# Minibinder variants against a DUF6884 domain-containing protein

Target, a DUF6884 domain-containing protein from Polyangiaceae (possibly a single domain of it): MFTEKQQGAKRVALVGCASLKSKKPAPAKDFYTSALFRAAYEYAEKTCDVVIIVSAFYGAVAPKTVLHPYDRNLRKFRKSEREDWGARTIGELLPSFRPLPQLVILAGEIYADALLHGAHWHNLPLPEQPLRRIRGCGVRVKWLKDNTPQQREENPMRGTA

Starting minibinder, 91 residues: QNIVDRIPVNEIKNPHVRRVKEAYLRYAEGSGGSLTPGGVANILSSFLPDSPDASPEARAFAREKVDEYLKKDLSDRAAARILYEFLKRFK

Modelled complex:
């Protein structure tokens, strides 16, 4: 949950949770342990102004928020429940961002589809999906690593001034 | 729409408890008033590391209820009740 304004954020990453989770409490950025999550988080940190981790149980989570172990999987939900989760999770973000940012989805298809539904429900610009046409976990990890800048980009859409 | 709305922010004197109520208000504004067990857990967990002046009793309550939610299949109404009891007890 965000307690401070994120004024001026142009690009906000939504990083999907992974099935491999810590068995003890940890900050969200450390709670998910898969190579895909780690690569996606690093990519997001270097290419976006704000990184948000999305959880089937917690919703929209700041990277430093301590999560407790849980057993919830969006794959086991009905489509309408996934859509409700997406609308709710996107809705949690909106009060913290003015003006509305460009969303960047870095998640598996089930989570990405739900988040796209949520963005549409809230009348947001179409989120970017860098991984949309990349199939396979290993290929996605490689792409994320190959496309992660060495240093954080100052406003990724504007590399000058 | 839920019982958490029954505690006005101006009745909350403890600044850390007021921050929890304000986090709820932001959540409700964005979610259309829906408050899930995961949402309650997120709100409570967001303030545990950043509340050095919060009483040990309030922090212990929040931690216990986060653990309880994760071990039970609670309804949205039951989750809202827990956030309400936190605000009422520690305001």
């Amino acid at each position: 949950m965000f307690t401070e304004k994120q004024q001026g954020a142009k690009r906000v990453a939504l990083v999907g949770c992974a099935s491999l989770k810590s068995k003890k409490p940890a900050p969200a950025k450390d709670f998910y342990t898969s190579a895909l999550f780690r690569a996606a988080y690093e990519y997001a940190e270097k290419t976006c102004d704000v990184v948000i981790i999305v959880s089937a149980f917690y919703g929209a989570v700041a990277p430093k928020t301590v999560l407790h172990p849980y057993d919830r999987n969006l794959r086991k939900f009905r489509k309408s429940e996934r859509e409700d989760w997406g609308a709710r999770t996107i809705g949690e973000l909106l009060p913290s961002f003015r003006p509305l940012p460009q969303l960047v989805i870095l998640a598996g298809e089930i989570y990405a589809d739900a988040l796209l539904h949520g963005a549409h429900w809230h009348n947001l610009p179409l989120p970017e999906q860098p991984l949309r046409r990349i199939r396979g976990c290993g290929v996605r990890v490689k792409w994320l690593k190959d496309n992660t800048p060495q240093q954080r980009e100052e406003n990724p859409m504007r590399g000058t001034a | 729409q839920n019982i958490v709305d029954r505690i006005p922010v101006n009745e909350i004197k403890n600044p850390h408890v007021r921050r929890v109520k304000e986090a709820y208000l932001r959540y409700a504004e964005g979610s259309g008033g829906s408050l899930t067990p995961g949402g309650v857990a997120n709100i409570l967990s967001s303030f545990l590391p950043d509340s050095p002046d919060a009483s040990p009793e309030a922090r212990a309550f929040a931690r216990e209820k986060v653990d309880e939610y994760l071990k039970k299949d609670l309804s949205d109404r039951a989750a809202a009740r827990i956030l309400y009891e936190f605000l009422k007890r520690f305001k």

The site included the target's N-terminal M1, loop residues from Y58 to Y70, and helical residues R88, E92 and P95. Binder helix 1 lay against target M1, E92 and P95, helix 2 met M1, Y58 and A60, and helix 3 covered H68, P69 and Y70.

All structures and binding effects described here were computed, and none was measured. Each design was made from, and compared with, the best sequence so far, called the parent sequence. Mutations always refer to the binder.

## Design 1: R63W/L70T

R63W/L70T was predicted to bind better than the start, and both mutations were kept. On helix 3, binder R63 had no stable partner, whereas W63 laid its broad ring against target P25 and H68. Binder T70 retained leucine's contacts with target H68, P69 and Y70 and added a hydrogen bond to the P69 backbone. Binder D67 also gained packing against target H68. Either mutation, or both, could have supplied the gain.

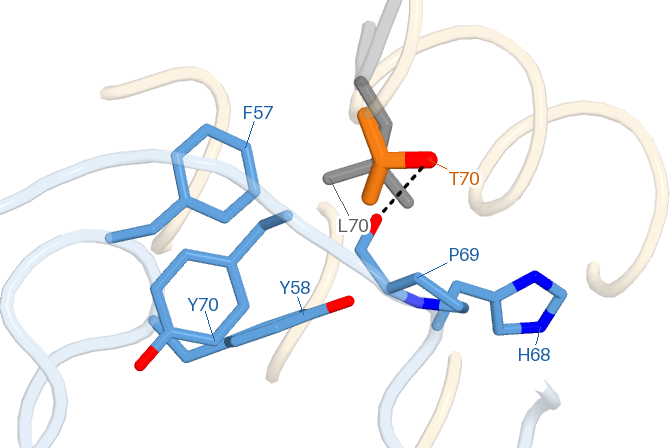
L70T, with the old side chain gray, the new one orange, and target F57, Y58, H68, P69 and Y70 blue. The close-ups each come from a single predicted structure, whose polar contacts are dashed; the text follows the consensus of the predictions, so the two can differ.

## Design 2: S34R

S34R ranked about the same as the parent sequence and was not kept. The loop serine had made no lasting contact. Arginine formed a salt bridge with target D84 but also approached the positive target R88, so attraction and repulsion may have cancelled.

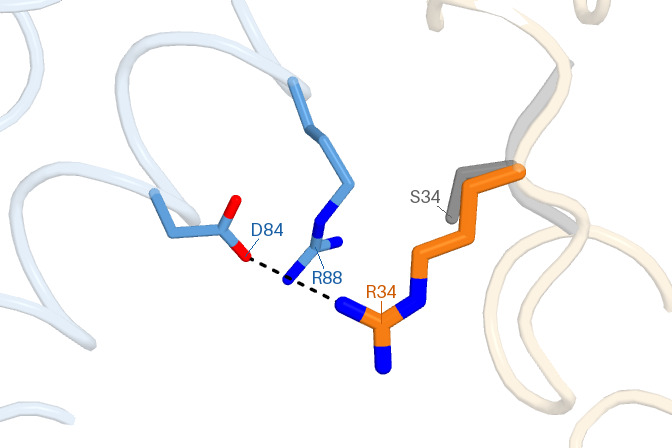
S34R beside target D84 and R88.

## Design 3: G30I/G38V

Predicted binding was far weaker with G30I/G38V, and the pair was dropped. Binder G30 in helix 1 had grazed target G91, E92, P95 and H122, while binder G38 in helix 2 had grazed target F57 and Y58. The variant could not be placed reliably. Glycine allows a helix to approach a surface closely, so branched side chains probably lacked room at one or both positions.

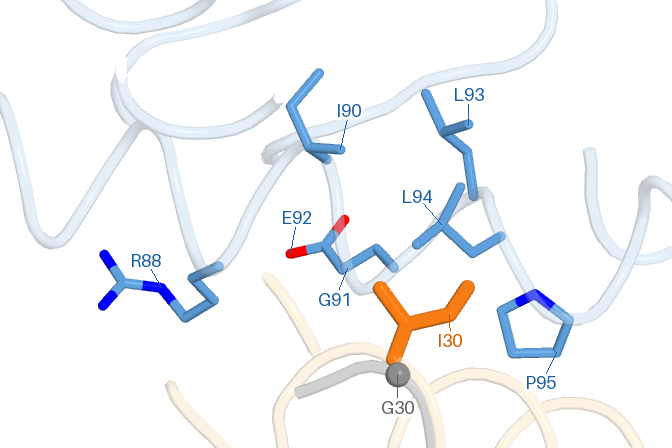
G30I overlaid on the parent pose, with target R88 and I90 through P95.

## Design 4: Y27V/N42F

Y27V/N42F ranked far worse and was discarded. Binder Y27 had rested against target E92. Binder N42 had contacted target M1 and Y58 and hydrogen-bonded to the backbone of Y58 and A60. Valine has less reach than tyrosine, and a phenylalanine side chain cannot form those bonds. With two mutations and no dependable model of the complex, the loss could not be apportioned.

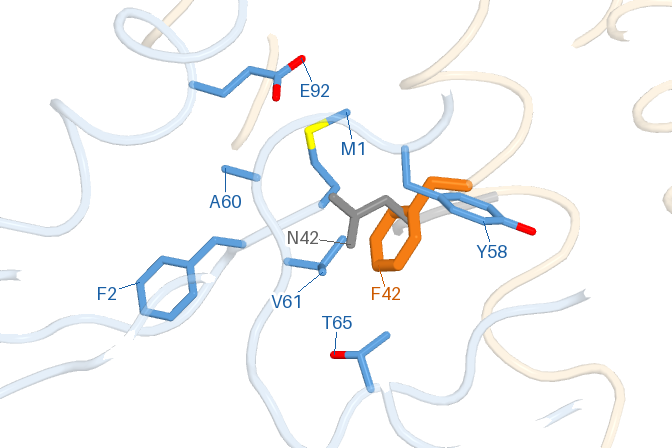
N42F among target residues including M1, Y58 and A60.

## Design 5: W63Q

W63Q was predicted to weaken binding, so tryptophan stayed. Where the indole had covered target P25 and H68, glutamine only brushed H68, and binder D67 lost its packing against that histidine. This suggested that a large aromatic surface suited the patch better than a flexible polar chain.

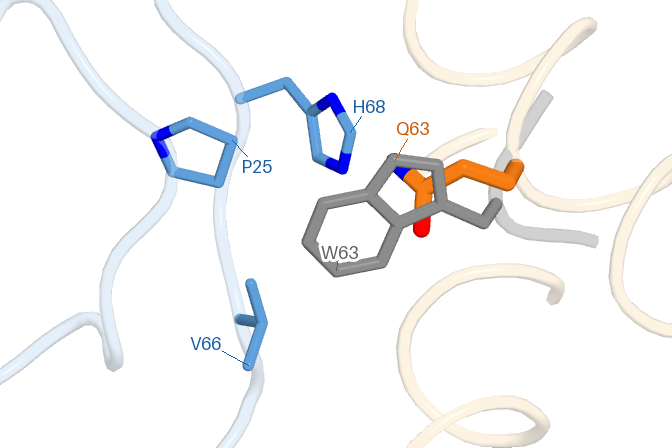
W63Q with target P25, V66 and H68.

## Design 6: D50E

D50E left predicted binding essentially unchanged, and the parent sequence stood. Binder D50 in helix 2 had formed a salt bridge with target K64. The longer glutamate leaned against target T3 instead, while binder R26 picked up a contact with target E4. The new packing may have offset the lost charge pair.

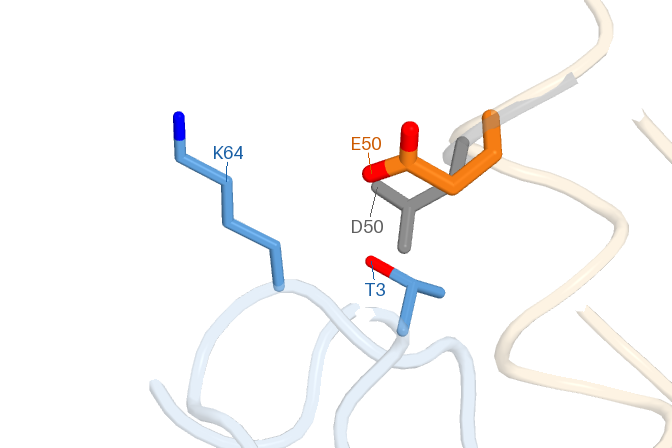
D50E near target T3 and K64.

## Design 7: N42D

The N42D variant was expected to be a far weaker binder and was rejected. Its position on the target was uncertain. Aspartate has nearly the shape of asparagine, but it is charged and lacks the amide's hydrogen-bond donor. The likely costs were disrupted bonds to the backbone of target Y58 and A60 and a charge in an enclosed spot. Changing position 42 alone was thus enough for a large predicted loss.

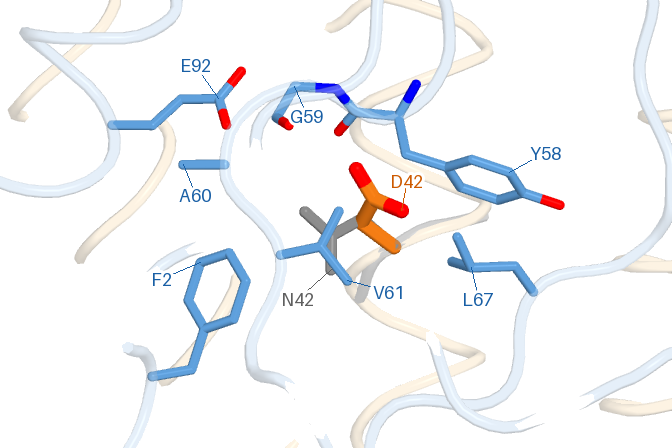
N42D superimposed on the parent pose, with target residues including Y58, G59, A60 and E92.

## Design 8: T70D

T70D was predicted to bind worse and was not carried forward. Aspartate still touched target Y70 but lost the contacts with H68 and P69, including the backbone hydrogen bond. A new contact between binder S46 and target M1 apparently did not compensate. A carboxylate, which favors water, probably fitted this cluster of rings poorly.

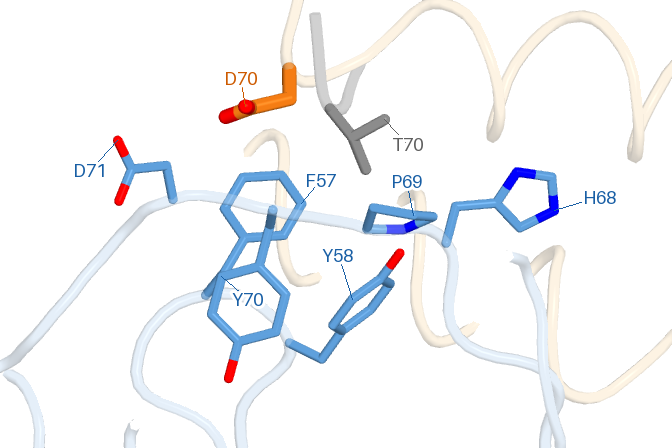
T70D with target residues including H68, P69, Y70 and D71.

## Design 9: S31T

S31T ranked better and entered the parent sequence. Serine in helix 1 had only skimmed target R88 and G91, whereas threonine settled against R88 and E92. Its extra methyl group plausibly filled a small gap beside the target helix while preserving the hydroxyl. Elsewhere, binder S46 gained a hydrogen bond to target T65.

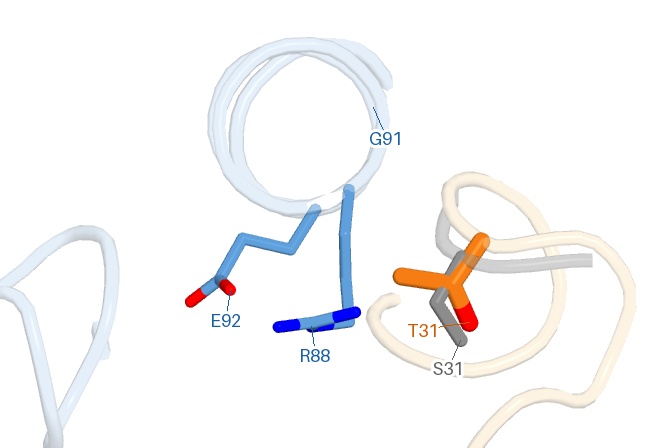
S31T facing target R88, G91 and E92.

## Design 10: S34E

With S34E, predicted binding was about the same, and serine was retained. Glutamate turned a marginal contact with target R88 into packing and a salt bridge, but the bridge between binder D50 and target K64 disappeared. Neither charge had helped at position 34, perhaps because ion pairs on a loop gain little over interactions with water.

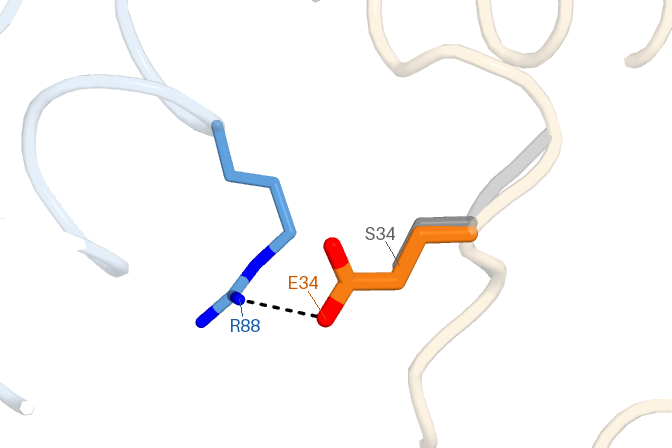
S34E next to target R88.

## Design 11: P49S

P49S was predicted to strengthen binding and was adopted. Proline in helix 2 had made only glancing contact with target V66, while serine hydrogen-bonded to that residue's backbone. Binder A41 also gained contact with target F57, although binder S46 lost its bond to target T65. The new bond, possibly helped by removing proline's constraint on the helix, may account for the gain.

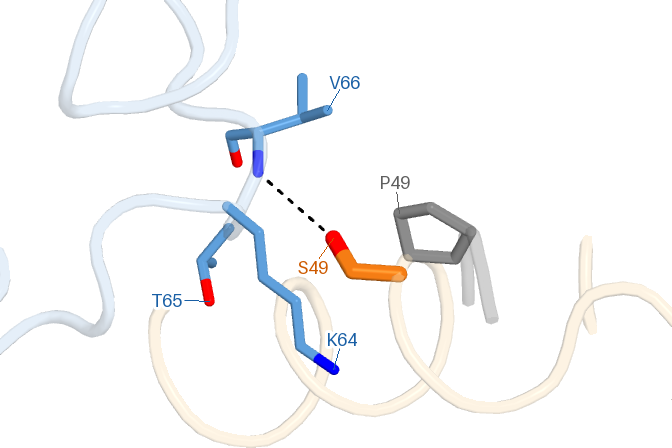
P49S alongside target K64, T65 and V66.

## Design 12: E29D/G39D

E29D/G39D ranked far worse, leaving the parent sequence in place. Binder E29 had lain against target P95 and formed a salt bridge with R98, and binder G39 had lightly touched target F57. No trustworthy bound arrangement emerged for the variant. The shorter acid at 29 might have fallen short of its partner, or the added charge and bulk at 39 might have crowded the interface. The two effects were not separated.

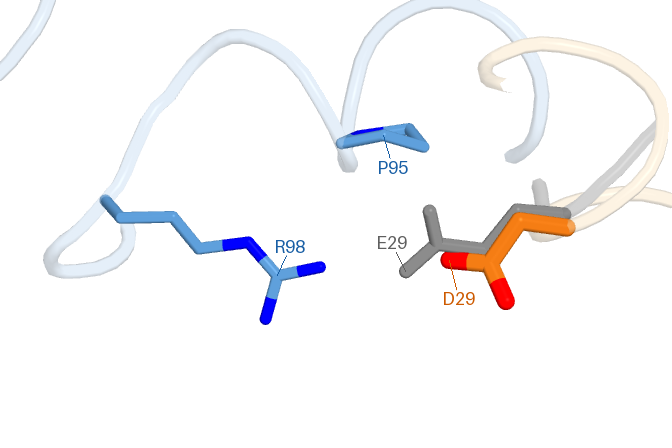
E29D overlaid on the parent pose, with target P95 and R98.

## Design 13: S45A/Y69M

S45A/Y69M was expected to be a stronger binder and became the parent sequence. Alanine gave up serine's hydrogen bond to the backbone of target V66, leaving faint contacts with T65 and V66. Binder M69 in helix 3, like the tyrosine before it, only brushed target F57. These contacts did not explain the improvement, and neither mutation was tested alone.

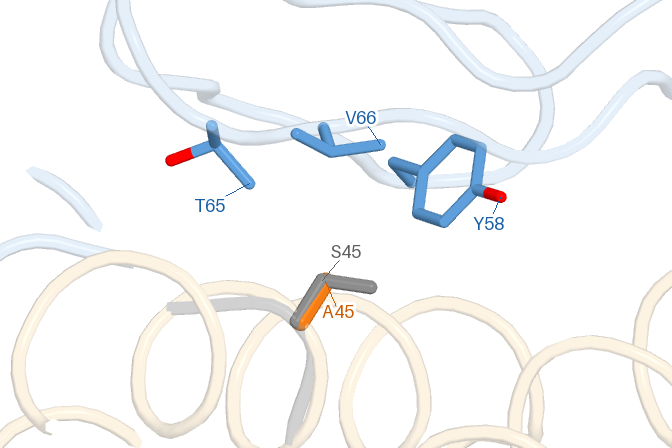
S45A with target Y58, T65 and V66.

## Design 14: M69L/T70V

M69L/T70V ranked about level with the parent sequence and was set aside. Binder L69 remained at the fringe of target F57. Binder T70 had been contacting target F57, H68 and Y70 and bonding to the P69 backbone. Valine kept F57 and H68, exchanged Y70 for Y58, and lost the bond. A compact branched shape may therefore have mattered more than the hydroxyl, though the accompanying mutation left this uncertain.

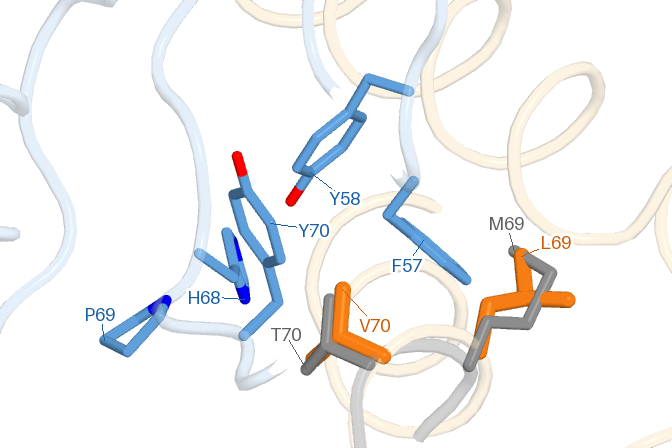
T70V and M69L with target F57, Y58, H68, P69 and Y70.

## Design 15: A23F

A23F made no clear difference to predicted binding and was not kept. Alanine in helix 1 had scarcely reached target F2, while phenylalanine lay against target M1 and T3. The added contact may have been worth little because chain ends are often mobile.

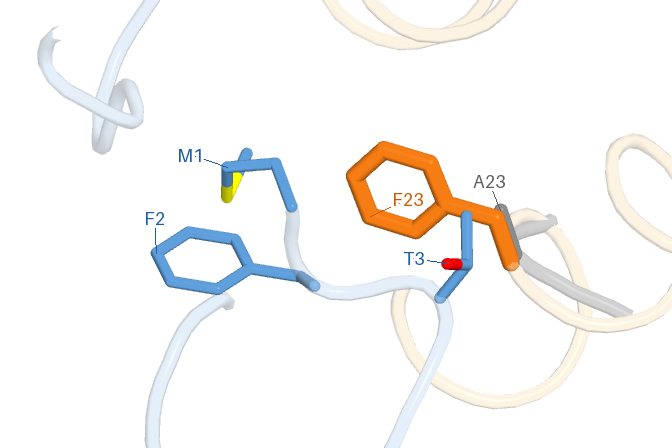
A23F beside target M1, F2 and T3.

## Final sequence: S31T/S45A/P49S/R63W/Y69M/L70T

Design 13 was the best overall. It ranked far better than the start, and its interface was predicted with confidence.

Final sequence: QNIVDRIPVNEIKNPHVRRVKEAYLRYAEGTGGSLTPGGVANILASFLSDSPDASPEARAFAWEKVDEMTKKDLSDRAAARILYEFLKRFK

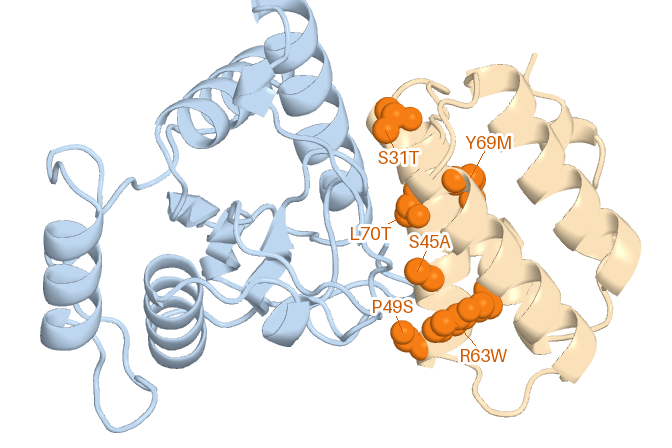
The final complex, with the target pale blue, the binder pale orange, and side chains that differ from the start as orange spheres.

## What this target wants from a binder

On helix 2, the predictions favored neutral polar side chains that bond to the target backbone: binder N42 to target Y58 and A60, and binder S49 to target V66. Around them, binder P37 and A41 met target F57, binder I43 and S46 met target M1, and binder D50 paired with target K64, although glutamate served equally well. Binder A45 and M69 were favored as a pair, for unclear reasons.

On helix 3, they favored a large aromatic at 63 against target P25 and H68, and a compact, uncharged residue at 70. On helix 1, the preferred design placed T31 against target R88 and E92, Y27 against target E92, and the acidic E29 by target R98.

The predictions argued against aspartate at binder 42 or 70 and glutamine at 63. They also suggested preserving the glycines at 30, 38 and 39, though that evidence came only from paired mutations. Extra charge at 34 or bulk at 23 added contacts without improving predicted binding.